The target is a bacterial ureidoglycolate hydrolase: MKLVVRSLEQEIFKPFGRVLEPWSQEIPEVTEPGAFDFFVLFKESATSWQVGYLEQKADAFCRLECHPNTPEVFVPLKGESVIVLANTPVQQGQITAFRLDKPVVLNCGVWHGVISLDGLSEILIVENSDVIDEYFDLEKPIDVSVLG

The starting antibody Fv, with heavy (HC) and light (LC) chains each numbered sequentially: VH: EVQLQQSGPELVQPGASVKISCKTSGYDFALSVMHWVKQSHGKSLEWIGGIYPGSGSTSYKQSFKDKATLTVDKSSSTAYMELNSLTSEDSAVYYCATLNTEYWGQGTLVTVSA VL: DILLTQSPAILSVSPGERVSFSCRASQSVDFYLHWFQQRINGSPRLLIEYISFPASGIPSRFSGSGSGTDFTLTINSVESEDIADYYCQQRTGGRATFGSGTKLEIK

Folding the sequences together gives this model.
């Protein structure tokens, strides 16, 4: 099976979460003319939260992970990466790939895996500190040979 | 189908430079690292370096950092390796390989005449 | 840098015999271990990827196994077309390392 690597566009990404950028007609939460416009793109209650720094060096992965109860924010900083996503079921389910070149938030329960295309991708992760991980082992690793 | 076609054999003098091309087709050139590999006659495979065509980012085996320069031309889906300051130790077959080294070029023989 | 040590340097067997090629890594390489065949005058050919997964079109007599630092390529029943050099490779992060190779000869 060959996966098409898609651009991050909200209409396509909607089943998995939100692309974290204002859409063209979104109204700012706070504005000061001539100074700034401030947009709230994602808002959730959390008892506690954490910020992680992911140094993704892998160009293949052998399992998907999901966080059944909490969302996860990915903020790409440097490098080129692809995020592979599935809602459910993952064994023979619809796997979708995106170039991770904009910040995103994943809905709870979205299965995901990330690869670096150029040897090192640096991604800031914002999530609940009480995050729970679930894993699904793939029969065969996913790498760029599966991507289109 | 995926194809990697390398430039033809080179006979060069010591001290010269050579630039080997690797023209690709049948896949998205920007998605996969292009690796370069040296094989001297009767010797094992030796990784030289890799280049990610999307950004031009490179990595090199330490022993090749001052010997090899990897570049790409995205418009022609072609990767290049330039070898400088050639000596007899550089006489070898040189390969390009991509898509996790599943696909290889046919090899380019470089002979540095004494 | 990861060092891959292959042994033996030369394997000499009769047709129909089972052979095994050894590859030892200087540190754990997770699942990033691959095997290549190179016939005389040919380009390297991917045989096994990610320890145990045959590449497209590879005969079923080839198999791979191992974990951590110790890996094995096996040919169940050697055929004359299997005369070649065999290399293990570690590859991740845009970098690669090859083992020193094992030459397979047929008696």
């Amino acid at each position: 099976m060959k996966l098409v690597v898609r651009s991050l566009e909200q209409e396509i990404f909607k089943p998995f979460g939100r692309v974290l950028e204002p859409w063209s007609q979104e109204i700012p939460e706070v504005t000061e003319p001539g100074a700034f416009d401030f947009f709230v793109l994602f808002k959730e209650s959390a008892t506690s939260w954490q910020v992680g720094y992911l140094e993704q060096k892998a160009d293949a992965f052998c399992r998907l992970e999901c966080h059944p109860n909490t969302p996860e924010v990915f903020v790409p900083l440097k490098g080129e990466s692809v995020i592979v996503l599935a809602n459910t079921p993952v064994q023979q389910g619809q796997i979708t790939a995106f170039r991770l070149d904009k910040p995103v938030v994943l809905n709870c329960g979205v299965w995901h895996g990330v690869i670096s295309l150029d040897g090192l991708s640096e991604i800031l992760i914002v999530e609940n500190s009480d995050v729970i991980d679930e894993y699904f082992d793939l029969e065969k690793p996913i790498d760029v040979s599966v991507l289109g | 189908e995926v194809q990697l076609q390398q430039s033809g054999p080179e006979l060069v003098q010591p001290g010269a430079s050579v630039k080997i091309s690797c023209k690709t087709s049948g896949y998205d050139f920007a998605l996969s690292v292009m690796h370069w590999v040296k094989q001297s006659h009767g010797k094992s495979l030796e990784w030289i370096g890799g280049i990610y065509p999307g950004s031009g980012s490179t990595s090199y085996k330490q022993s090749f950092k001052d010997k090899a320069t990897l570049t790409v031309d995205k418009s022609s889906s072609t990767a290049y390796m330039e070898l400088n300051s050639l000596t007899s130790e550089d006489s070898a077959v040189y390969y390009c390989a991509t898509l996790n080294t599943e696909y290889w070029g046919q090899g380019t023989l470089v002979t540095v005449s004494a | 840098d990861i060092l891959l040590t292959q042994s033996p340097a030369i394997l000499s067997v009769s047709p129909g015999e089972r052979v095994s090629f050894s590859c030892r890594a200087s540190q754990s390489v997770d699942f990033y271990l691959h095997w290549f065949q190179q016939r005389i005058n040919g380009s390297p050919r991917l045989l096994i990827e990610y320890i145990s997964f045959p590449a497209s079109g590879i005969p079923s007599r080839f198999s791979g196994s191992g974990s951590g630092t110790d890996f094995t390529l096996t040919i169940n029943s050697v055929e004359s077309e299997d005369i070649a050099d065999y290399y293990c490779q570690q590859r991740t992060g845009g970098r690669a390392t090859f083992g020193s190779g094992t030459k397979l000869e047929i008696k």

Nothing here was measured: the structures are models, and every effect on binding is a computed judgement of the modelled interface.

## Step 1: HC 31 and 52

With HC L31Y and Y52W, the design was predicted to bind worse. HC Tyr52 had rested against target Glu80, Leu117 and Asp118 and hydrogen-bonded to Arg99. Tryptophan kept Leu117 and Asp118 and reached Gly119, but lost Glu80 and Arg99. HC 31 meanwhile traded target Leu147 for Leu117. The larger rings seemed to displace contacts more than add them, and the starting design remained the incumbent.

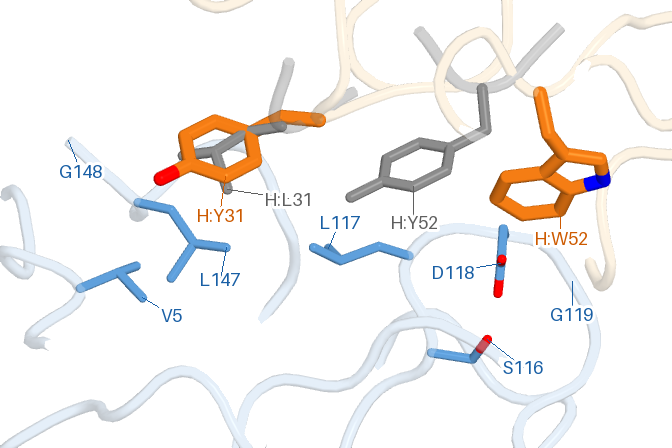
HC Y52W and L31Y near target Leu117, Asp118 and Leu147, with old side chains gray, new ones orange and target residues blue. These views use one predicted model apiece and draw its polar contacts as dashes; only those that persist from model to model count as bonds in the text.

## Step 2: HC 31 and 32

Predicted affinity fell with HC L31F and S32D. The phenylalanine kept target Leu147 and added Val5 and Gly148. The aspartate leaned on target Val144 but brought its negative charge close to Asp59, a plausible source of repulsion. Although HC Asp28 gained a salt bridge to target Arg99, HC Tyr52 left Glu80 and LC Tyr32 lost its hydrogen bond to the Ala60 backbone.

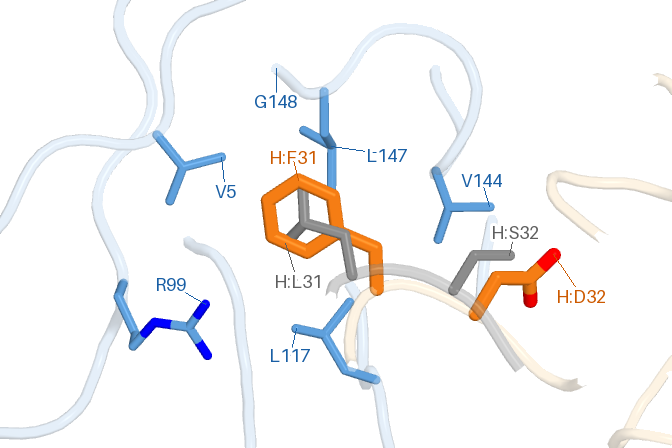
HC L31F and S32D with target Val5, Val144 and Leu147.

## Step 3: LC 49 and 50

LC E49W and Y50F were predicted to weaken binding. Glu49, an LC framework residue, had formed a salt bridge with target Lys140 while sitting close to the like-charged Asp143. Tryptophan removed that repulsion and lay against Pro141 and Asp143, but gave up the bridge. Without its hydroxyl, LC 50 lost the hydrogen bond to target Asp143, and LC Phe31 also came away from Ala60 and Phe61. Extra hydrophobic surface was apparently poor payment for the polar pairings.

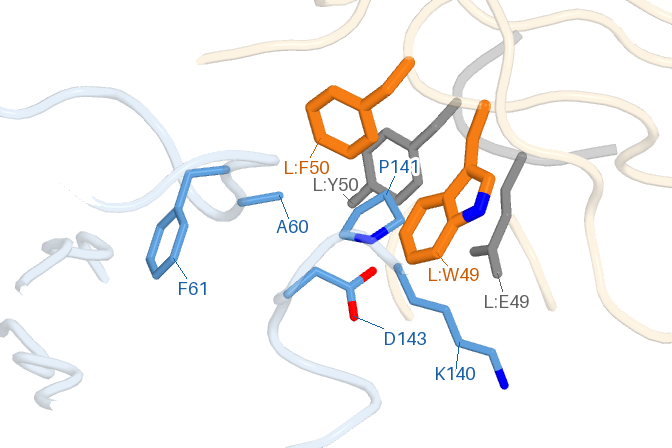
LC Y50F and E49W beside target Ala60, Lys140, Pro141 and Asp143.

## Step 4: HC 55 and 100

The predicted effect of HC S55K with N100G was negative. Lysine made fuller contact with target Asp118 than serine had, though it formed no salt bridge. In CDR-H3, Asn100 had hydrogen-bonded to target Asp143, whereas glycine only grazed Val144. Losing that bond, perhaps along with some loop rigidity, was the likelier cost.

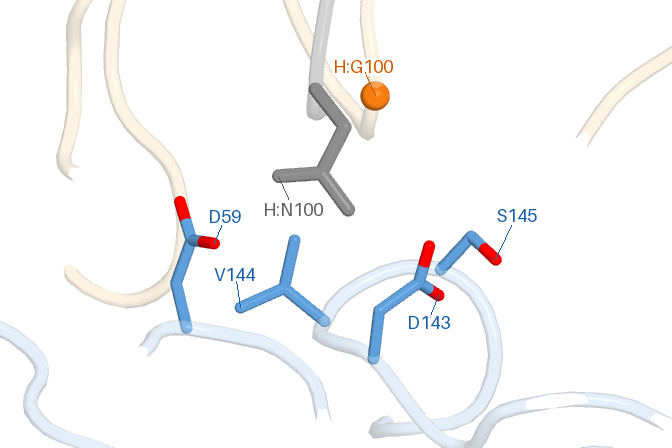
HC N100G with target Asp143 and Val144.

## Step 5: HC 52, 55 and 99

After HC Y52K, S55Y and L99V, predicted binding was much weaker. On paper the contacts looked reasonable: HC Lys52 formed a salt bridge with target Glu80 and kept Leu117 and Asp118, HC Tyr55 met Glu80, and HC Val99 reached Ser145. The ring at HC 52 and its hydrogen bond to target Arg99 were gone, and a flexible lysine may have filled that space poorly, but the contacts did not explain so large a drop.

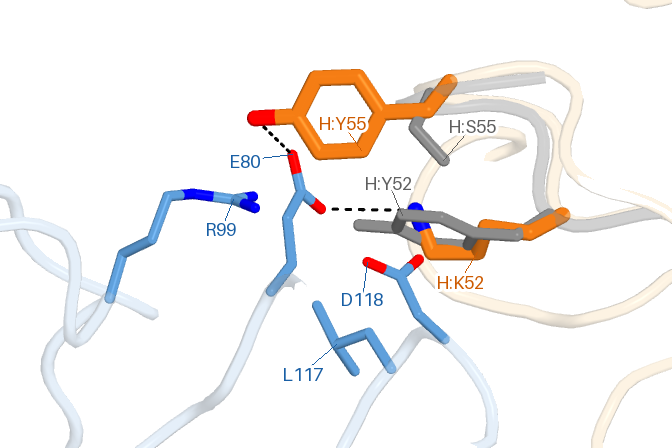
HC Y52K and S55Y near target Glu80, Arg99, Leu117 and Asp118.

## Step 6: HC 52, LC 92 and 94

Combining HC Y52N with LC T92R and G94N lowered predicted affinity. HC Asn52 hydrogen-bonded to target Asp118 and the Leu117 backbone, but no longer reached Glu80 or Arg99. LC Arg92 stayed as peripheral as the threonine had been, and LC Asn94 found no lasting partner. HC Ser55 and LC Gly93 also gained hydrogen bonds, so the result suggested that polar contacts alone could not replace the ring at HC 52.

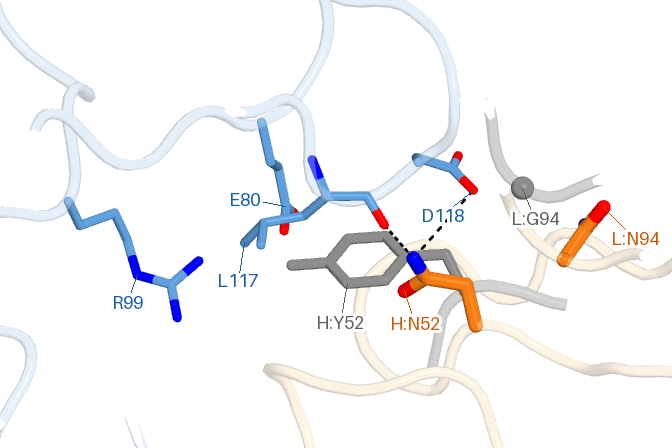
HC Y52N and LC G94N with target Glu80, Arg99, Leu117 and Asp118.

## Step 7: HC 57 and LC 53

The design carrying HC S57Y and LC F53Q was predicted to bind far worse. LC Phe53 had covered target Glu139, Lys140 and Pro141, a loop whose proline ring and side-chain methylenes suit an aromatic face. Glutamine only skimmed them. HC Tyr57 engaged target Asp118 no more than serine had, and HC Tyr52 shifted from Glu80 to Gly119. The lost phenylalanine was the most evident explanation, though it was not tested alone.

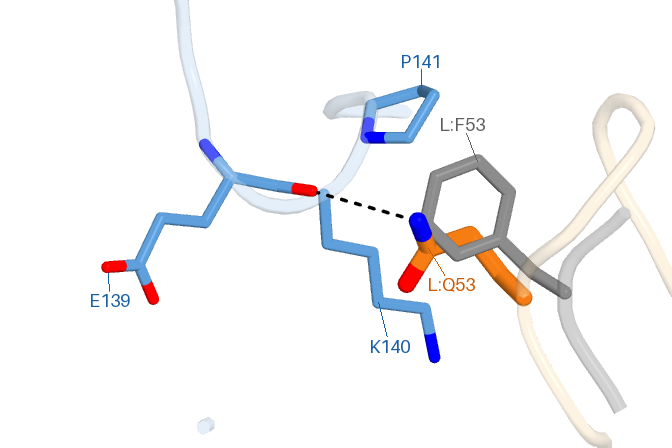
LC F53Q against target Glu139, Lys140 and Pro141.

## Step 8: HC 57, LC 92 and 94

Predicted affinity rose with HC S57R, LC T92N and LC G94L. All three positions had been marginal to the interface. HC Arg57 now formed a salt bridge with target Asp118 and hydrogen-bonded to the backbone of Asp118 and Leu120, a good use of a long, positive hydrogen-bond donor. LC Leu94 also settled against Asp118, while LC Asn92 bonded to the target Asp59 backbone.

Nearby, LC Gly93 gained a hydrogen bond to target Asp59, HC Tyr52 gained one to Glu80, and HC Ser32 closed on Val144. The credit could not be divided among the swaps, and all three went into the new incumbent.

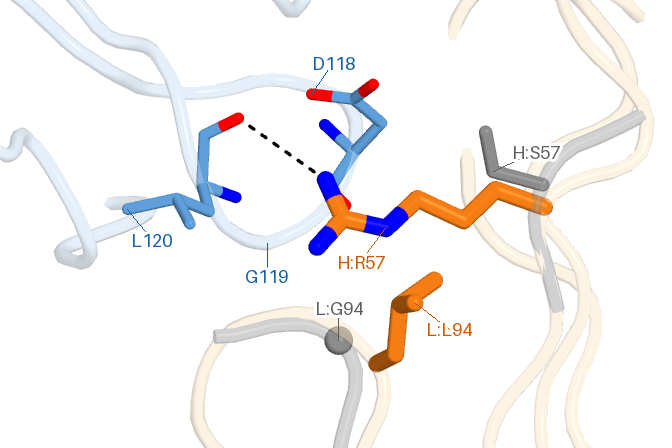
HC S57R and LC G94L around target Asp118, Gly119 and Leu120.

## Step 9: HC 32 and LC 94

HC S32N and LC L94S made predicted binding weaker. Asparagine drew back from target Val144, and the short serine could not hold the leucine's contact with Asp118. HC Arg57 also lay less snugly on Asp118, and HC Tyr52 lost Glu80. The leucine may have helped support this cluster, although the HC 32 swap could have contributed too.

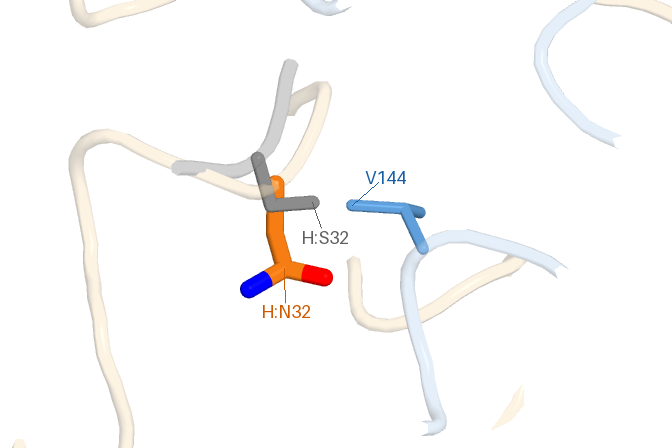
HC S32N next to target Val144.

## Step 10: HC 52, LC 53 and 92

For HC Y52K with LC F53I and N92D, predicted affinity fell sharply. The model could not place the antibody reliably, so there were no new contacts to read. The swaps removed the rings facing target Leu117 and Pro141, and put an acid where LC Asn92 had bonded to the Asp59 backbone. Any of these could have mattered.

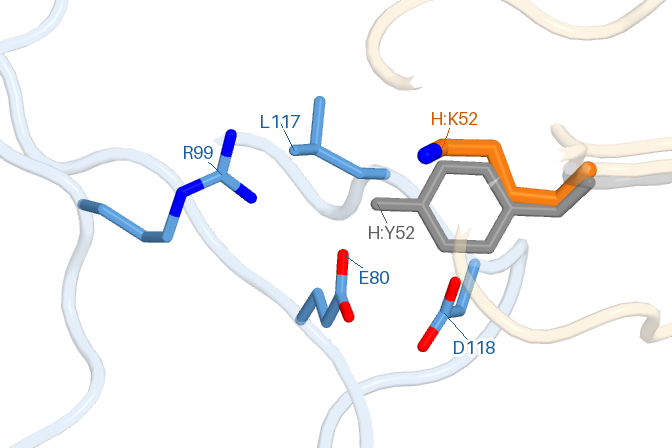
HC Y52K with target Glu80, Arg99, Leu117 and Asp118.

## Step 11: HC 99 and LC 32

HC L99Y and LC Y32F were predicted to strengthen binding. HC Leu99 had made no stable contact, but tyrosine lay against target Ser145 and hydrogen-bonded to its backbone and to Lys2. LC 32 exchanged its hydrogen bond to the target Ala60 backbone for nonpolar contact with Ala58 and Ala60, whose methyl groups suit a plain ring. HC Ser32 let go of target Val144. Both swaps joined the incumbent.

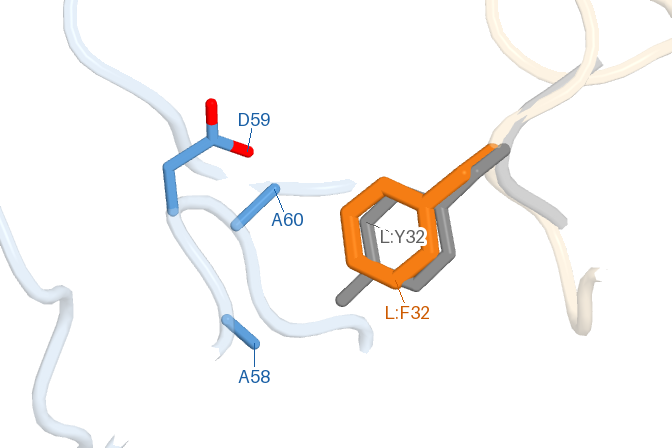
LC Y32F beside target Ala58, Asp59 and Ala60.

## Step 12: HC 57, 99 and 100

Predicted binding was about unchanged by HC R57S, Y99L and N100H. The two reversions gave up the arginine's bonds around target Asp118 and the tyrosine's to Lys2 and Ser145. However, HC His100 rested on target Asp143 and hydrogen-bonded to the Val144 backbone, and HC Leu31 picked up Val146. These gains may have offset the losses, or the reverted residues mattered less than their contacts implied. The incumbent stayed.

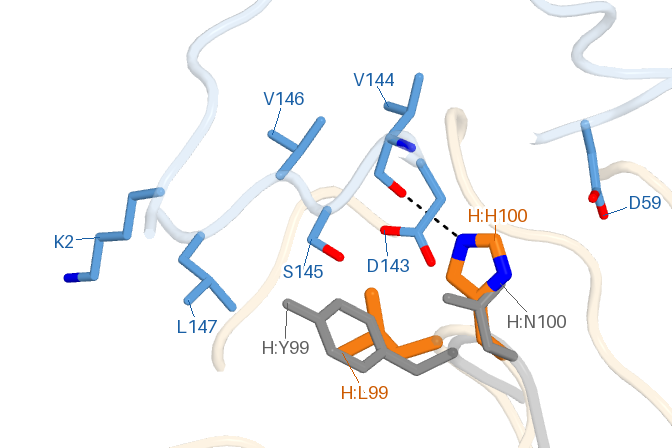
HC N100H and Y99L near target Lys2, Asp143, Val144 and Ser145.

## Step 13: HC 99 and LC 32

Swapping in HC Y99W and LC F32K had a negative predicted effect. Tryptophan covered target Val144 and Ser145 but did not reproduce the tyrosine's hydrogen bonds. Lysine only brushed the target's Ala58 to Ala60 stretch and made no salt bridge with Asp59. A charged chain was probably a poor substitute for a ring beside those alanines.

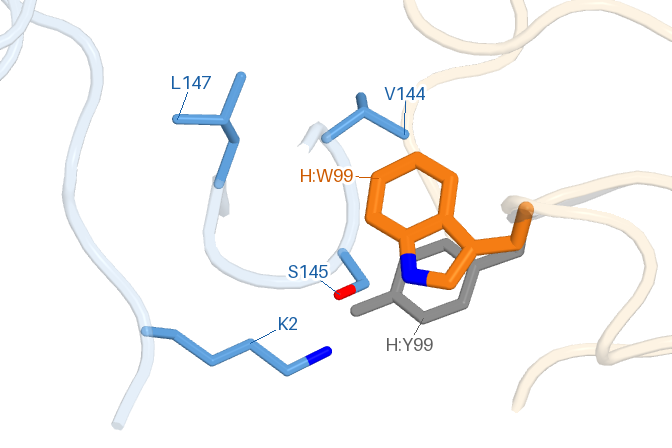
HC Y99W with target Lys2, Val144 and Ser145.

## Step 14: HC 30 and 52

With HC A30D and Y52F, the design was predicted to bind better. HC Phe52 lost the hydrogen bond to target Glu80 but stayed against Glu80, Leu117 and Asp118, suggesting that the ring mattered more than the hydroxyl. HC Ser55 gained contact with Glu80 and a hydrogen bond to Asp118. HC 30 had no steady partner before or after, so the contacts did not show what, if anything, the aspartate contributed. This became the incumbent.

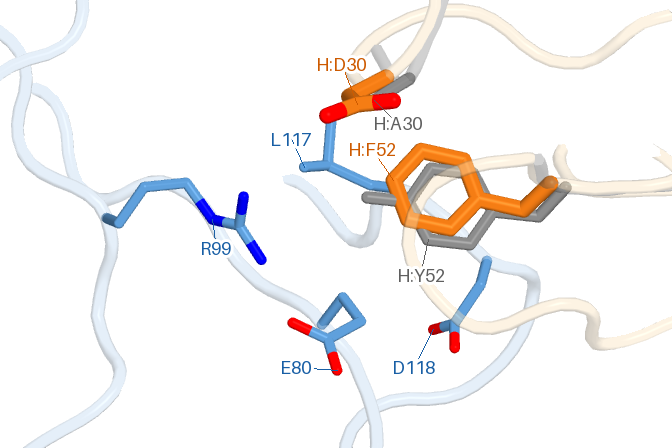
HC Y52F and A30D with target Glu80, Arg99, Leu117 and Asp118.

## Step 15: HC 57 and 100

HC R57S with N100Q left predicted affinity essentially level. Serine lost the salt bridge and backbone bonds but still hydrogen-bonded to target Asp118. The longer glutamine kept the bond to target Asp143 and lay more closely against Asp143 and Val144, possibly compensating. Neither swap was kept.

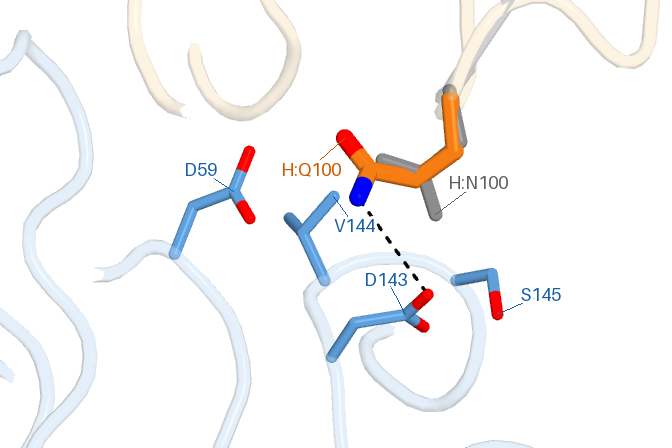
HC N100Q beside target Asp143 and Val144.

## The resulting design

The best design came from step 14 and carried HC A30D, Y52F, S57R and L99Y with LC Y32F, T92N and G94L. It was predicted to bind far better than the start, with a confidently modelled interface.

Its sequence: VH: EVQLQQSGPELVQPGASVKISCKTSGYDFDLSVMHWVKQSHGKSLEWIGGIFPGSGRTSYKQSFKDKATLTVDKSSSTAYMELNSLTSEDSAVYYCATYNTEYWGQGTLVTVSA VL: DILLTQSPAILSVSPGERVSFSCRASQSVDFFLHWFQQRINGSPRLLIEYISFPASGIPSRFSGSGSGTDFTLTINSVESEDIADYYCQQRNGLRATFGSGTKLEIK

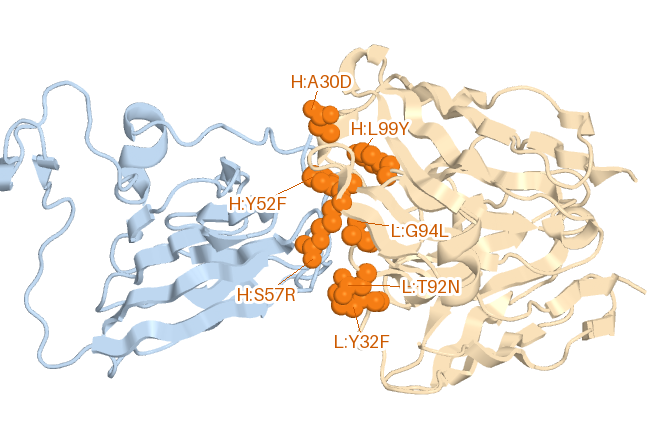
The final complex, with the target pale blue, the binder pale orange and side chains that differ from the start as orange spheres.

## What this target wants

Since swaps always came in groups, preferences at single positions are inferences. The predictions favored aromatic rings against the target's loops: LC Phe53 over Glu139 to Pro141, LC Phe31 and Tyr50 between Ala60 and Pro141, and LC Phe32 on Ala58 and Ala60. HC 52 did best as phenylalanine or tyrosine against target Glu80, Leu117 and Asp118.

Around these rings, they favored matched polar partners: LC Glu49 for target Lys140, LC Tyr50 and a hydrogen-bonding side chain at HC 100 for Asp143, and LC Asn92 for the Asp59 backbone. Target Asp118 was well served by HC Ser55, HC Arg57 and LC Leu94, and target Lys2 and Ser145 by HC Tyr99. HC Arg57 and Tyr99 could nevertheless be given up at little predicted cost when HC 100 changed too.

The predictions went against designs that traded the rings at HC 52, LC 32 or LC 53 for nonaromatic side chains, or put tryptophan at HC 52, HC 99 or LC 49. They also disfavored those that shrank HC 100 to glycine or LC 94 to serine, or brought an acid near target Asp59.